Designing a nanobody against ribosomal protein bS6

The starting design is a 118-residue nanobody modelled against the strands and neighbouring loops of its target, small ribosomal subunit protein bS6 from Chloroflexota.

Target: MLIQPAPRIRPYELMVVLDPDLSPEQLDQTIERIKGVITSNGGQIQEVIPWGRRRFCYPIRKKMEGHYVLMRAEMPAPATASLERTLRITEEVLRHLLVRLDED

Starting design: EVQLVESGGGLVQPGGSLRLSCAASGFDFIWYRMSWVRQAPGKGLEWIGRIYLGGSAIYNPSLKSLVTISRDNSKNTLYLQMNSLRAEDTATYYCARVSLVTDGMDYWGQGTTVTVSS

In silico complex, binder last:
């Protein structure tokens, strides 16, 4: 029998910047898909805070603004790698940043 | 182009309160964790705390009861509320941006001076 320590669940903030040209329906679908990646990998969504459209200091993929959405979630450390990979290939996501909250 | 400008310093009596502000420009403020640091005359730098994107903050345990860090992402402004000030809180107070790469502080303001004295 192999004894493995369970992955520690840790709190995170995920900021995503979504394509400004998404319809309201596409925006919602994209947010729900991202939430699904977190939950399917053992995480739990604590809060989703849309911060609205905001202009960039520099163009990102030829866009000058995007929809900023902050998500607070708890997830095991292995889930963060899956999440990061999925966000990198999601066309609707212009930029993302994942930050662990319990580091000083 | 990155600029951080602290304000709100001045002379305050012991037991008083003061709110410092840090106006940010030249970068996407809401993308960055931010920090407050102070330096008393003739002393080294003392870390006060760090605030995360959504407004959660962590503090130097020795200062936790005296300070509150907040941010207003719509105004690109970072705040430091200080209460029950004492003479040892006399210092230059700096805001700083936390680097996405190193997690150290990569840009600093010029500081604002707080003097706690009768």
């Amino acid at each position: 029998m192999l004894i493995q320590p369970a992955p520690r669940i840790r709190p995170y903030e995920l900021m995503v910047v979504l394509d400004p040209d998404l319809s309201p329906e596409q925006l919602d679908q994209t947010i729900e898909r991202i939430k699904g990646v977190i939950t399917s990998n053992g995480g739990q969504i604590q809060e989703v805070i849309p911060w609205g459209r905001r202009r960039f200091c520099y163009p990102i993929r030829k866009k000058m603004e995007g929809h900023y959405v902050l998500m607070r979630a708890e997830m095991p450390a292995p889930a963060t790698a899956s999440l990061e990979r999925t966000l990198r290939i999601t066309e609707e996501v212009l930029r993302h940043l994942l930050v662990r909250l319990d580091e000083d | 182009e990155v600029q951080l400008v602290e304000s709100g310093g001045g002379l305050v009596q012991p037991g008083g309160s003061l709110r410092l502000s840090c106006a940010a420009s030249g970068f996407d403020f809401i993308w960055y964790r931010m920090s407050w640091v102070r330096q008393a005359p003739g002393k080294g730098l003392e870390w006060i705390g760090r605030i995360y994107l959504g407004g959660s903050a962590i503090y130097n345990p020795s200062l936790k009861s005296l300070v509150t860090i907040s941010r207003d992402n719509s105004k690109n402004t970072l705040y430091l509320q200080m209460n029950s000030l004492r003479a040892e809180d006399t210092a230059t107070y700096y805001c700083a941006r936390v680097s996405l790469v190193t997690d150290g502080m990569d840009y600093w303001g010029q500081g604002t001076t707080v003097t706690v004295s009768s």

Numbering is sequential along each chain, not by antibody convention. In the binder's CDR1 loop, D28 pairs with target R95, I30 rests on target W51, R54 and Y68, and W31 covers target M15, V17, Y68, R95, H96 and L97. In CDR2, Y52 lies against target V99 and L101, while the L53–G54 backbone hydrogen-bonds to target E13. Every structure and outcome here is computed rather than measured.

Each trial makes replacements in the parent sequence, the best binder so far.

Trial 1. Problem: What verdict would you give F27→W? Solution: Neutral; predicted binding is flat, and the parent sequence stays. Either ring only grazes target C57, so the larger one seems to have little to grip.

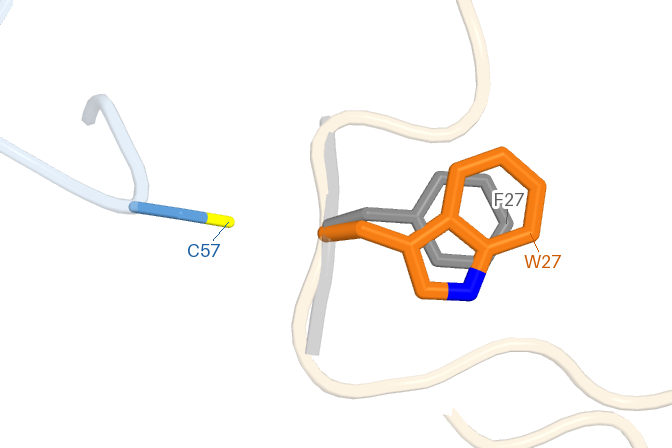
F27→W near target C57, with the old side chain gray, the new one orange and the target blue. These views use one predicted model apiece and draw its polar contacts as dashes; a bond that most other predictions lack is treated as absent in the text.

Trial 2. Problem: Does Y52→F undermine what the parent sequence does well? Solution: No, it is predicted to keep pace, though it is not adopted. Phenylalanine still lies against target V99 and L101, suggesting the hydroxyl is dispensable at this stage.

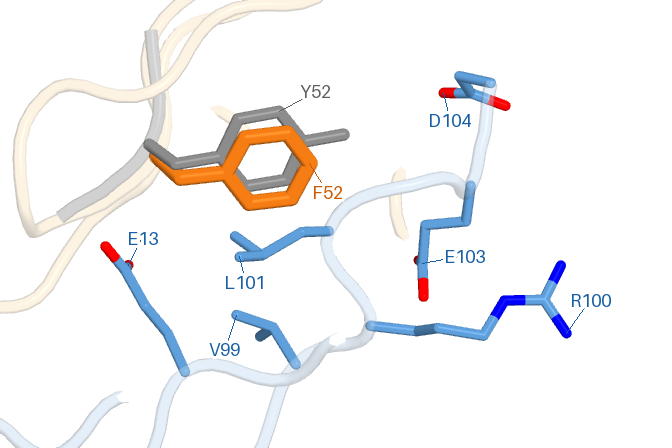
Y52→F beside target V99 and L101.

Trial 3. Problem: Do Y52→R and L53→I together affect binding? Solution: They seem to: predicted binding weakens greatly, and both are dropped. The contacts of Y52 with target V99 and L101, and of L53 with target E13 and M15, give way to an uncertain placement. Either new charge or altered branching could be responsible.

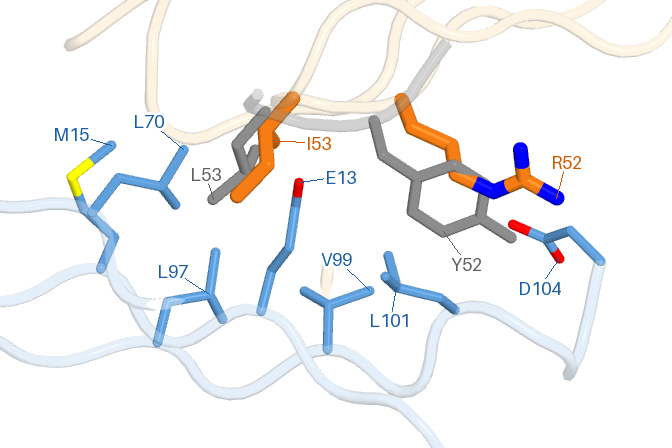
Y52→R and L53→I near target E13, M15, V99 and L101.

Trial 4. Problem: Imagine the parent sequence with Y52→N and I58→E. How would affinity compare? Solution: Predicted affinity is lower, and neither is kept. The ring on target V99 and L101 disappears, and an acid arrives where I58 skimmed target E103 and D104. Repulsion is plausible, but no reliable complex emerges to show it.

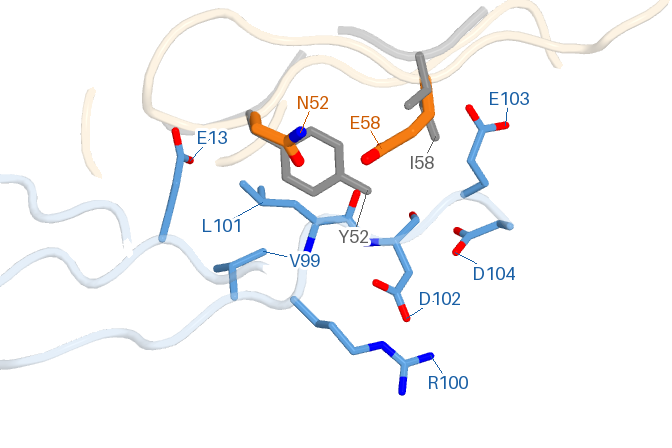
Y52→N and I58→E near target V99, L101, E103 and D104.

Trial 5. Problem: Verdict on W31→L? Solution: Highly detrimental in the prediction, and discarded. Tryptophan spans the target patch from M15 and V17 to L97; with leucine, the binder has no dependable placement. Leucine is also hydrophobic, but probably covers too little and offers nothing in exchange.

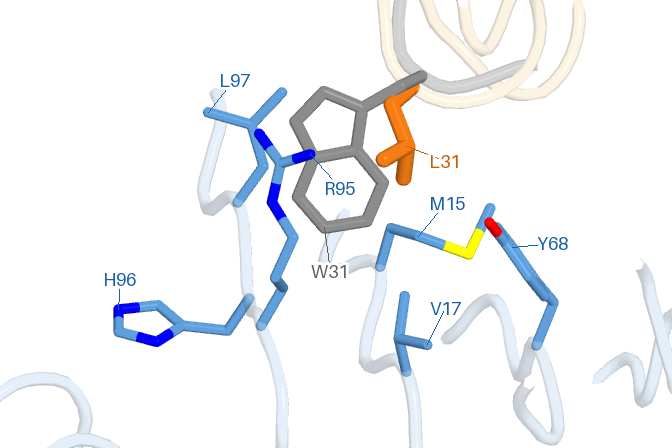
W31→L among target M15, V17, Y68 and L97.

Trial 6. Problem: Does G54→E impair binding? Solution: Yes, predicted binding is severely impaired, so glycine stays. Its backbone hydrogen-bonds to target E13 and R72, whereas the variant's position is unresolved. Glutamate may crowd this close approach and repel target E13.

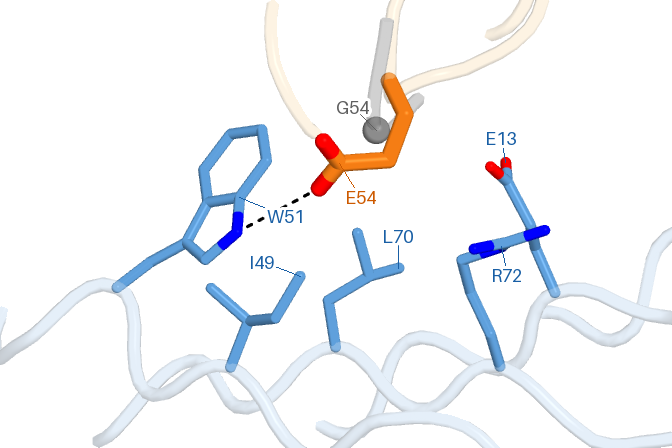
G54→E beside target E13, L70 and R72.

Trial 7. Problem: What verdict would you give Y52→H with I58→T? Solution: Unfavourable; predicted binding goes down, and both are dropped. Histidine may suit target V99 and L101 less than tyrosine does, while I58 only brushed the target's tail. Without a trustworthy structure, the cause remains open.

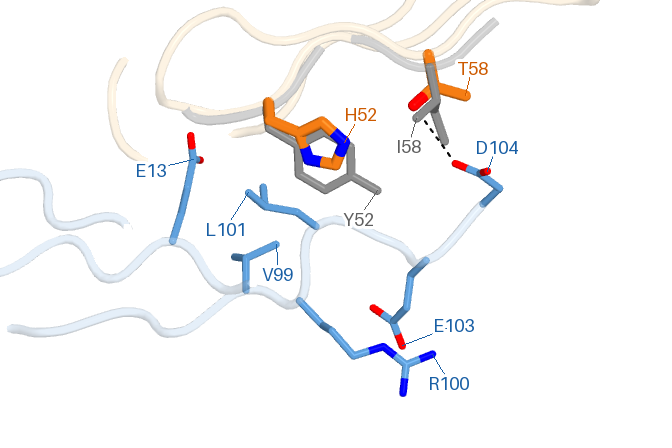
Y52→H and I58→T near target V99, L101 and D104.

Trial 8. Problem: Do W31→T and Y52→A undermine the parent sequence? Solution: Yes, predicted binding falls sharply, and neither is kept. Small side chains replace the rings on the target's M15 and L101 patches. The binder cannot be placed reliably, plausibly because so much hydrophobic surface is gone.

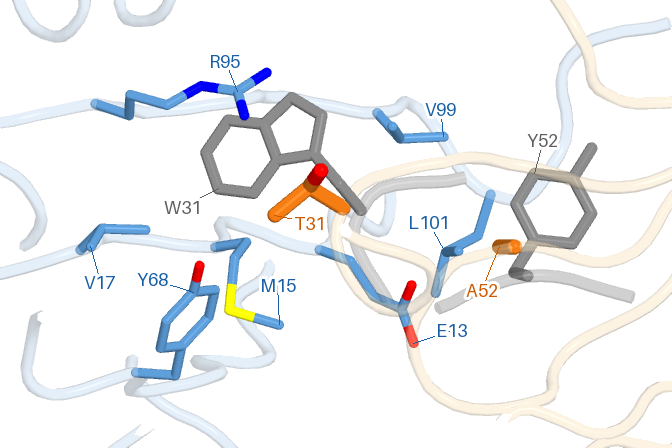
W31→T and Y52→A near target M15, Y68, V99 and L101.

Trial 9. Problem: Can you tell whether G54→Y affects binding? Solution: It seems to: predicted binding weakens, and glycine stays. The pose that brought its backbone to target E13 and R72 becomes uncertain. Since tyrosine is uncharged, crowding better explains both this result and glutamate's.

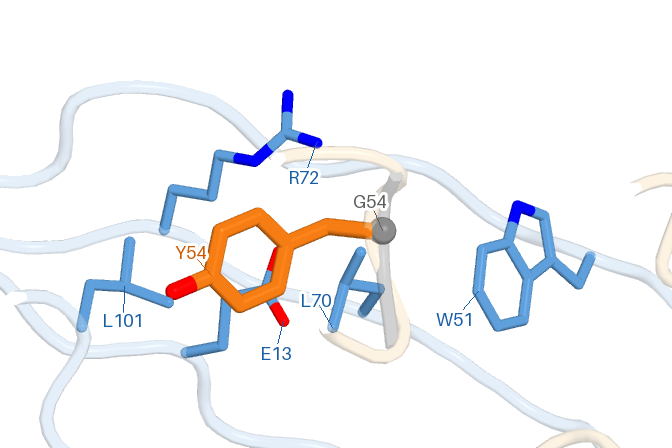
G54→Y laid onto the earlier design's pose, near target E13, W51 and R72.

Trial 10. Problem: Imagine changing only Y52→D and G54→L. How would affinity compare? Solution: It is predicted to be far lower, and the pair is discarded. Charge replaces the ring on target V99 and L101, and bulk appears beside target E13 and R72. Either could hurt; no convincing complex is obtained.

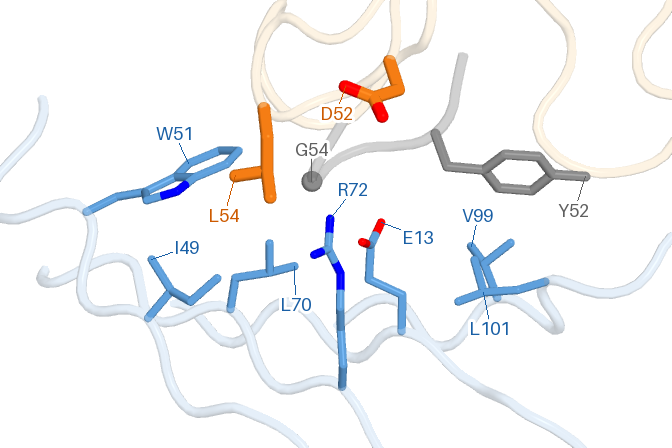
Y52→D and G54→L near target E13, R72, V99 and L101.

Trial 11. Problem: Verdict on W31→D with Y52→V? Solution: Neutral in the prediction, so the parent sequence stands. D31 trades tryptophan's broad packing for a hydrogen bond to target Y68 and a salt bridge with target R95, taking both from binder D28, which shifts to target F56 and C57. V52 keeps target L101 and exchanges target V99 for E13. This rearrangement may compensate for the missing rings.

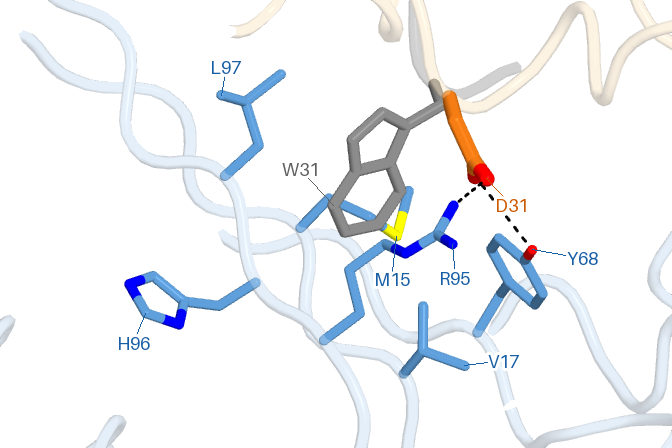
W31→D among target M15, Y68 and R95.

Trial 12. Problem: Does I30→L with S99→D impair binding? Solution: No, predicted binding improves, and both enter the parent sequence. L30 meets target W51, R54 and Y68 as isoleucine did, and binder framework residue N73 gains contact with target W51. Position 99 in CDR3 has no stable target contact before or after. Leucine may fit more snugly, but neither replacement can be credited alone.

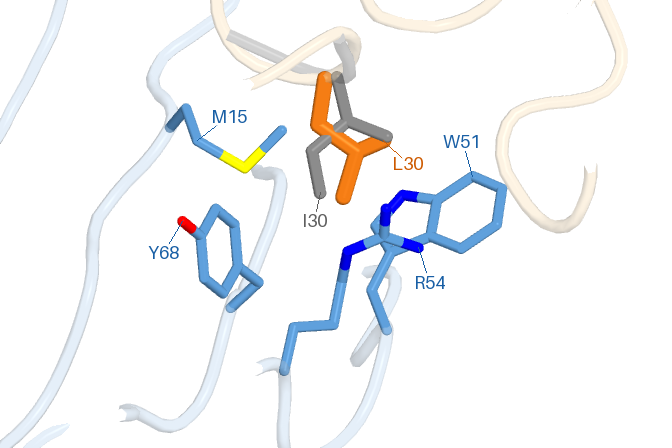
I30→L beside target M15, W51, R54 and Y68.

Trial 13. Problem: What verdict would you give Y52→L with S56→Q? Solution: Very unfavourable; predicted binding drops steeply, and neither is kept. Y52 sat on target V99 and L101, while S56 just reached target R72 and L101. The variant's placement is too uncertain to assign blame.

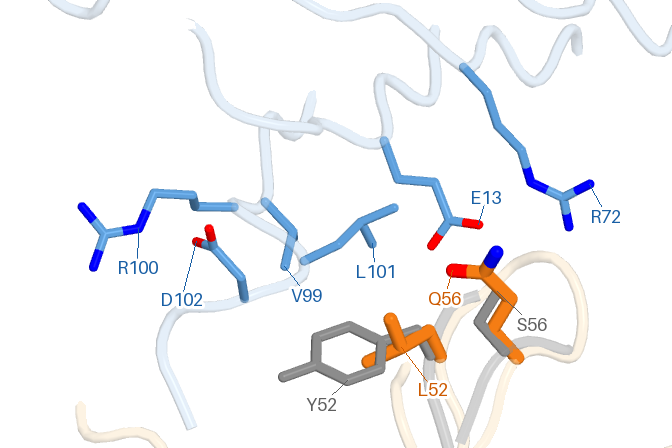
Y52→L and S56→Q near target R72, V99 and L101.

Trial 14. Problem: Do D28→T and L30→I undermine the parent sequence? Solution: Yes, predicted binding weakens, and both are dropped. The binder sits differently: T28 loses aspartate's bonds to target Y68 and R95, and I30 leaves the target's W51 patch to graze target L27. Isoleucine supported the original pose, so losing the acid is the likelier cause of the shift.

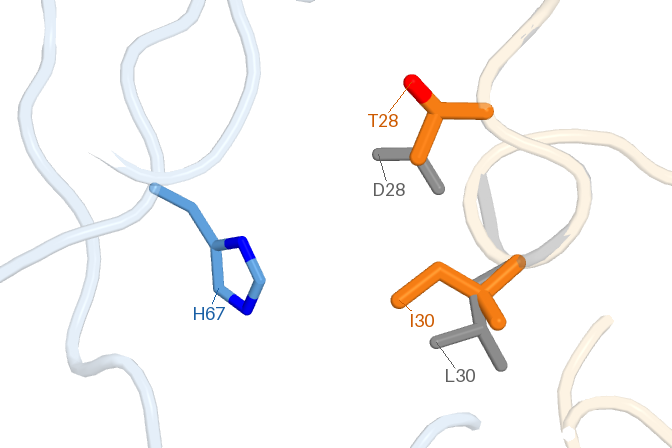
D28→T and L30→I near target H67, with the old binder laid onto the new pose.

Trial 15. Problem: Do W31→L and V98→I affect binding? Solution: They seem to: predicted binding weakens greatly, and neither is kept. Of tryptophan's partners, L31 retains only target M15 and R95, while CDR3 position 98 makes no lasting target contact either way. Reduced coverage probably matters most, since W31→L alone also fares badly.

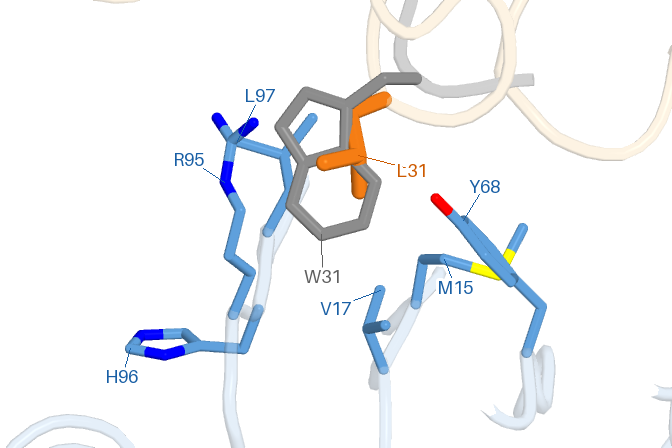
W31→L among target M15, V17, Y68 and R95.

Trial 16. Problem: Imagine adding G55→D and S56→R in CDR2. How would affinity compare? Solution: Predicted affinity is higher, and both carry forward. R56 leans on target R72 and L101, which serine only skimmed, while D55 just brushes target E13, as glycine did. Added packing may outweigh repulsion between the arginines, though the replacements are not tested separately.

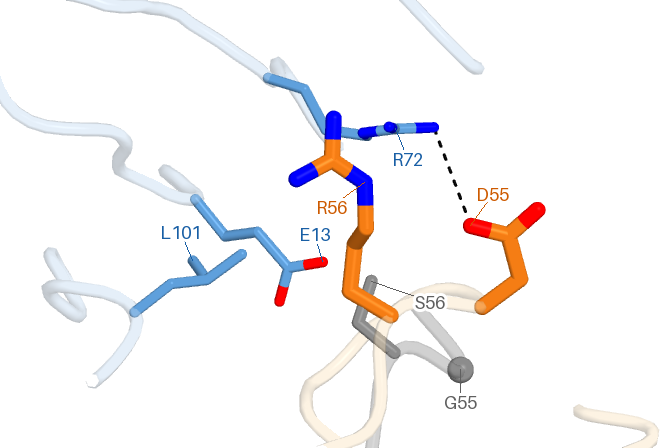
G55→D and S56→R near target E13, R72 and L101.

Trial 17. Problem: Verdict on R56→Y? Solution: Beneficial in the prediction, and it joins the parent sequence. Tyrosine keeps the contact with target L101, hydrogen-bonds to the backbone of target D102, and removes the positive charge beside target R72. Both the new bond and the relieved repulsion plausibly help.

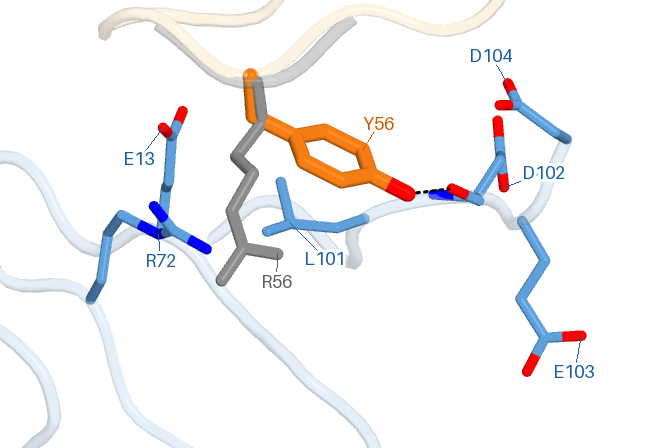
R56→Y beside target R72, L101 and D102.

Trial 18. Problem: Does Y52→S impair binding? Solution: Yes, predicted binding is impaired, so tyrosine stays. In this parent sequence, Y52 covers target V99, L101 and D102 and hydrogen-bonds to the last. Serine bonds to target E13 instead, and binder Y56 loses its bond to target D102. The new polar contact apparently cannot repay these losses.

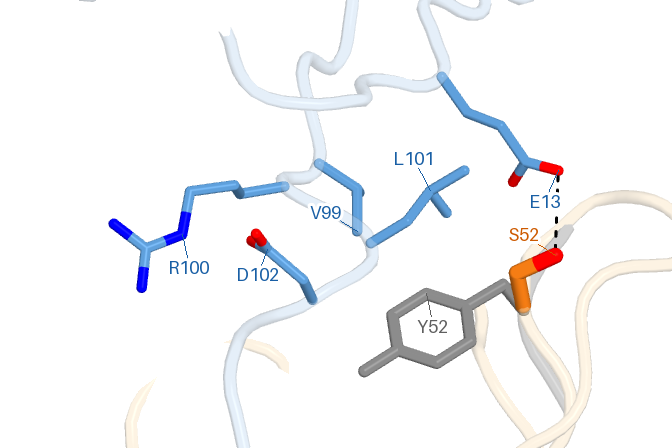
Y52→S near target E13, V99, L101 and D102.

The best design comes from trial 17. It carries I30→L, G55→D, S56→Y and S99→D, and is predicted to bind far better than the start, with a confidently modelled interface.

Final design: EVQLVESGGGLVQPGGSLRLSCAASGFDFLWYRMSWVRQAPGKGLEWIGRIYLGDYAIYNPSLKSLVTISRDNSKNTLYLQMNSLRAEDTATYYCARVDLVTDGMDYWGQGTTVTVSS

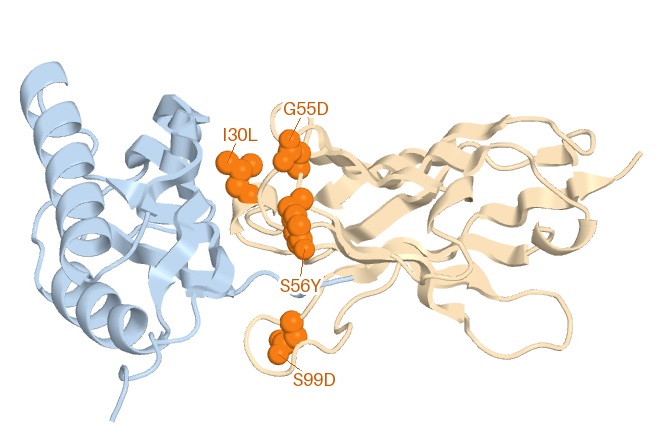
The final complex, with the target pale blue, the binder pale orange and side chains that differ from the start as orange spheres.

What, then, does this target want? The predictions favour broad hydrophobic coverage of its strands: binder W31 over target M15, V17 and L97, L30 against target W51, and an aromatic ring at binder position 52 on target V99 and L101. They also favour an acid near target R95, supplied by D28, and glycine at binder position 54, whose backbone approaches target E13.

Around that centre, they favour tyrosine at binder position 56, combining packing with a hydrogen bond. Complementary charges line the final model, with binder D55 paired to target R72, and binder R50 and K64 to target D102 and D104, though their individual worth is untested.

The predictions argue against bulk at binder position 54, leaving target R95 without an acidic partner, and giving up the rings at binder positions 31 and 52, a loss tolerated only once, when the surrounding contacts rearrange.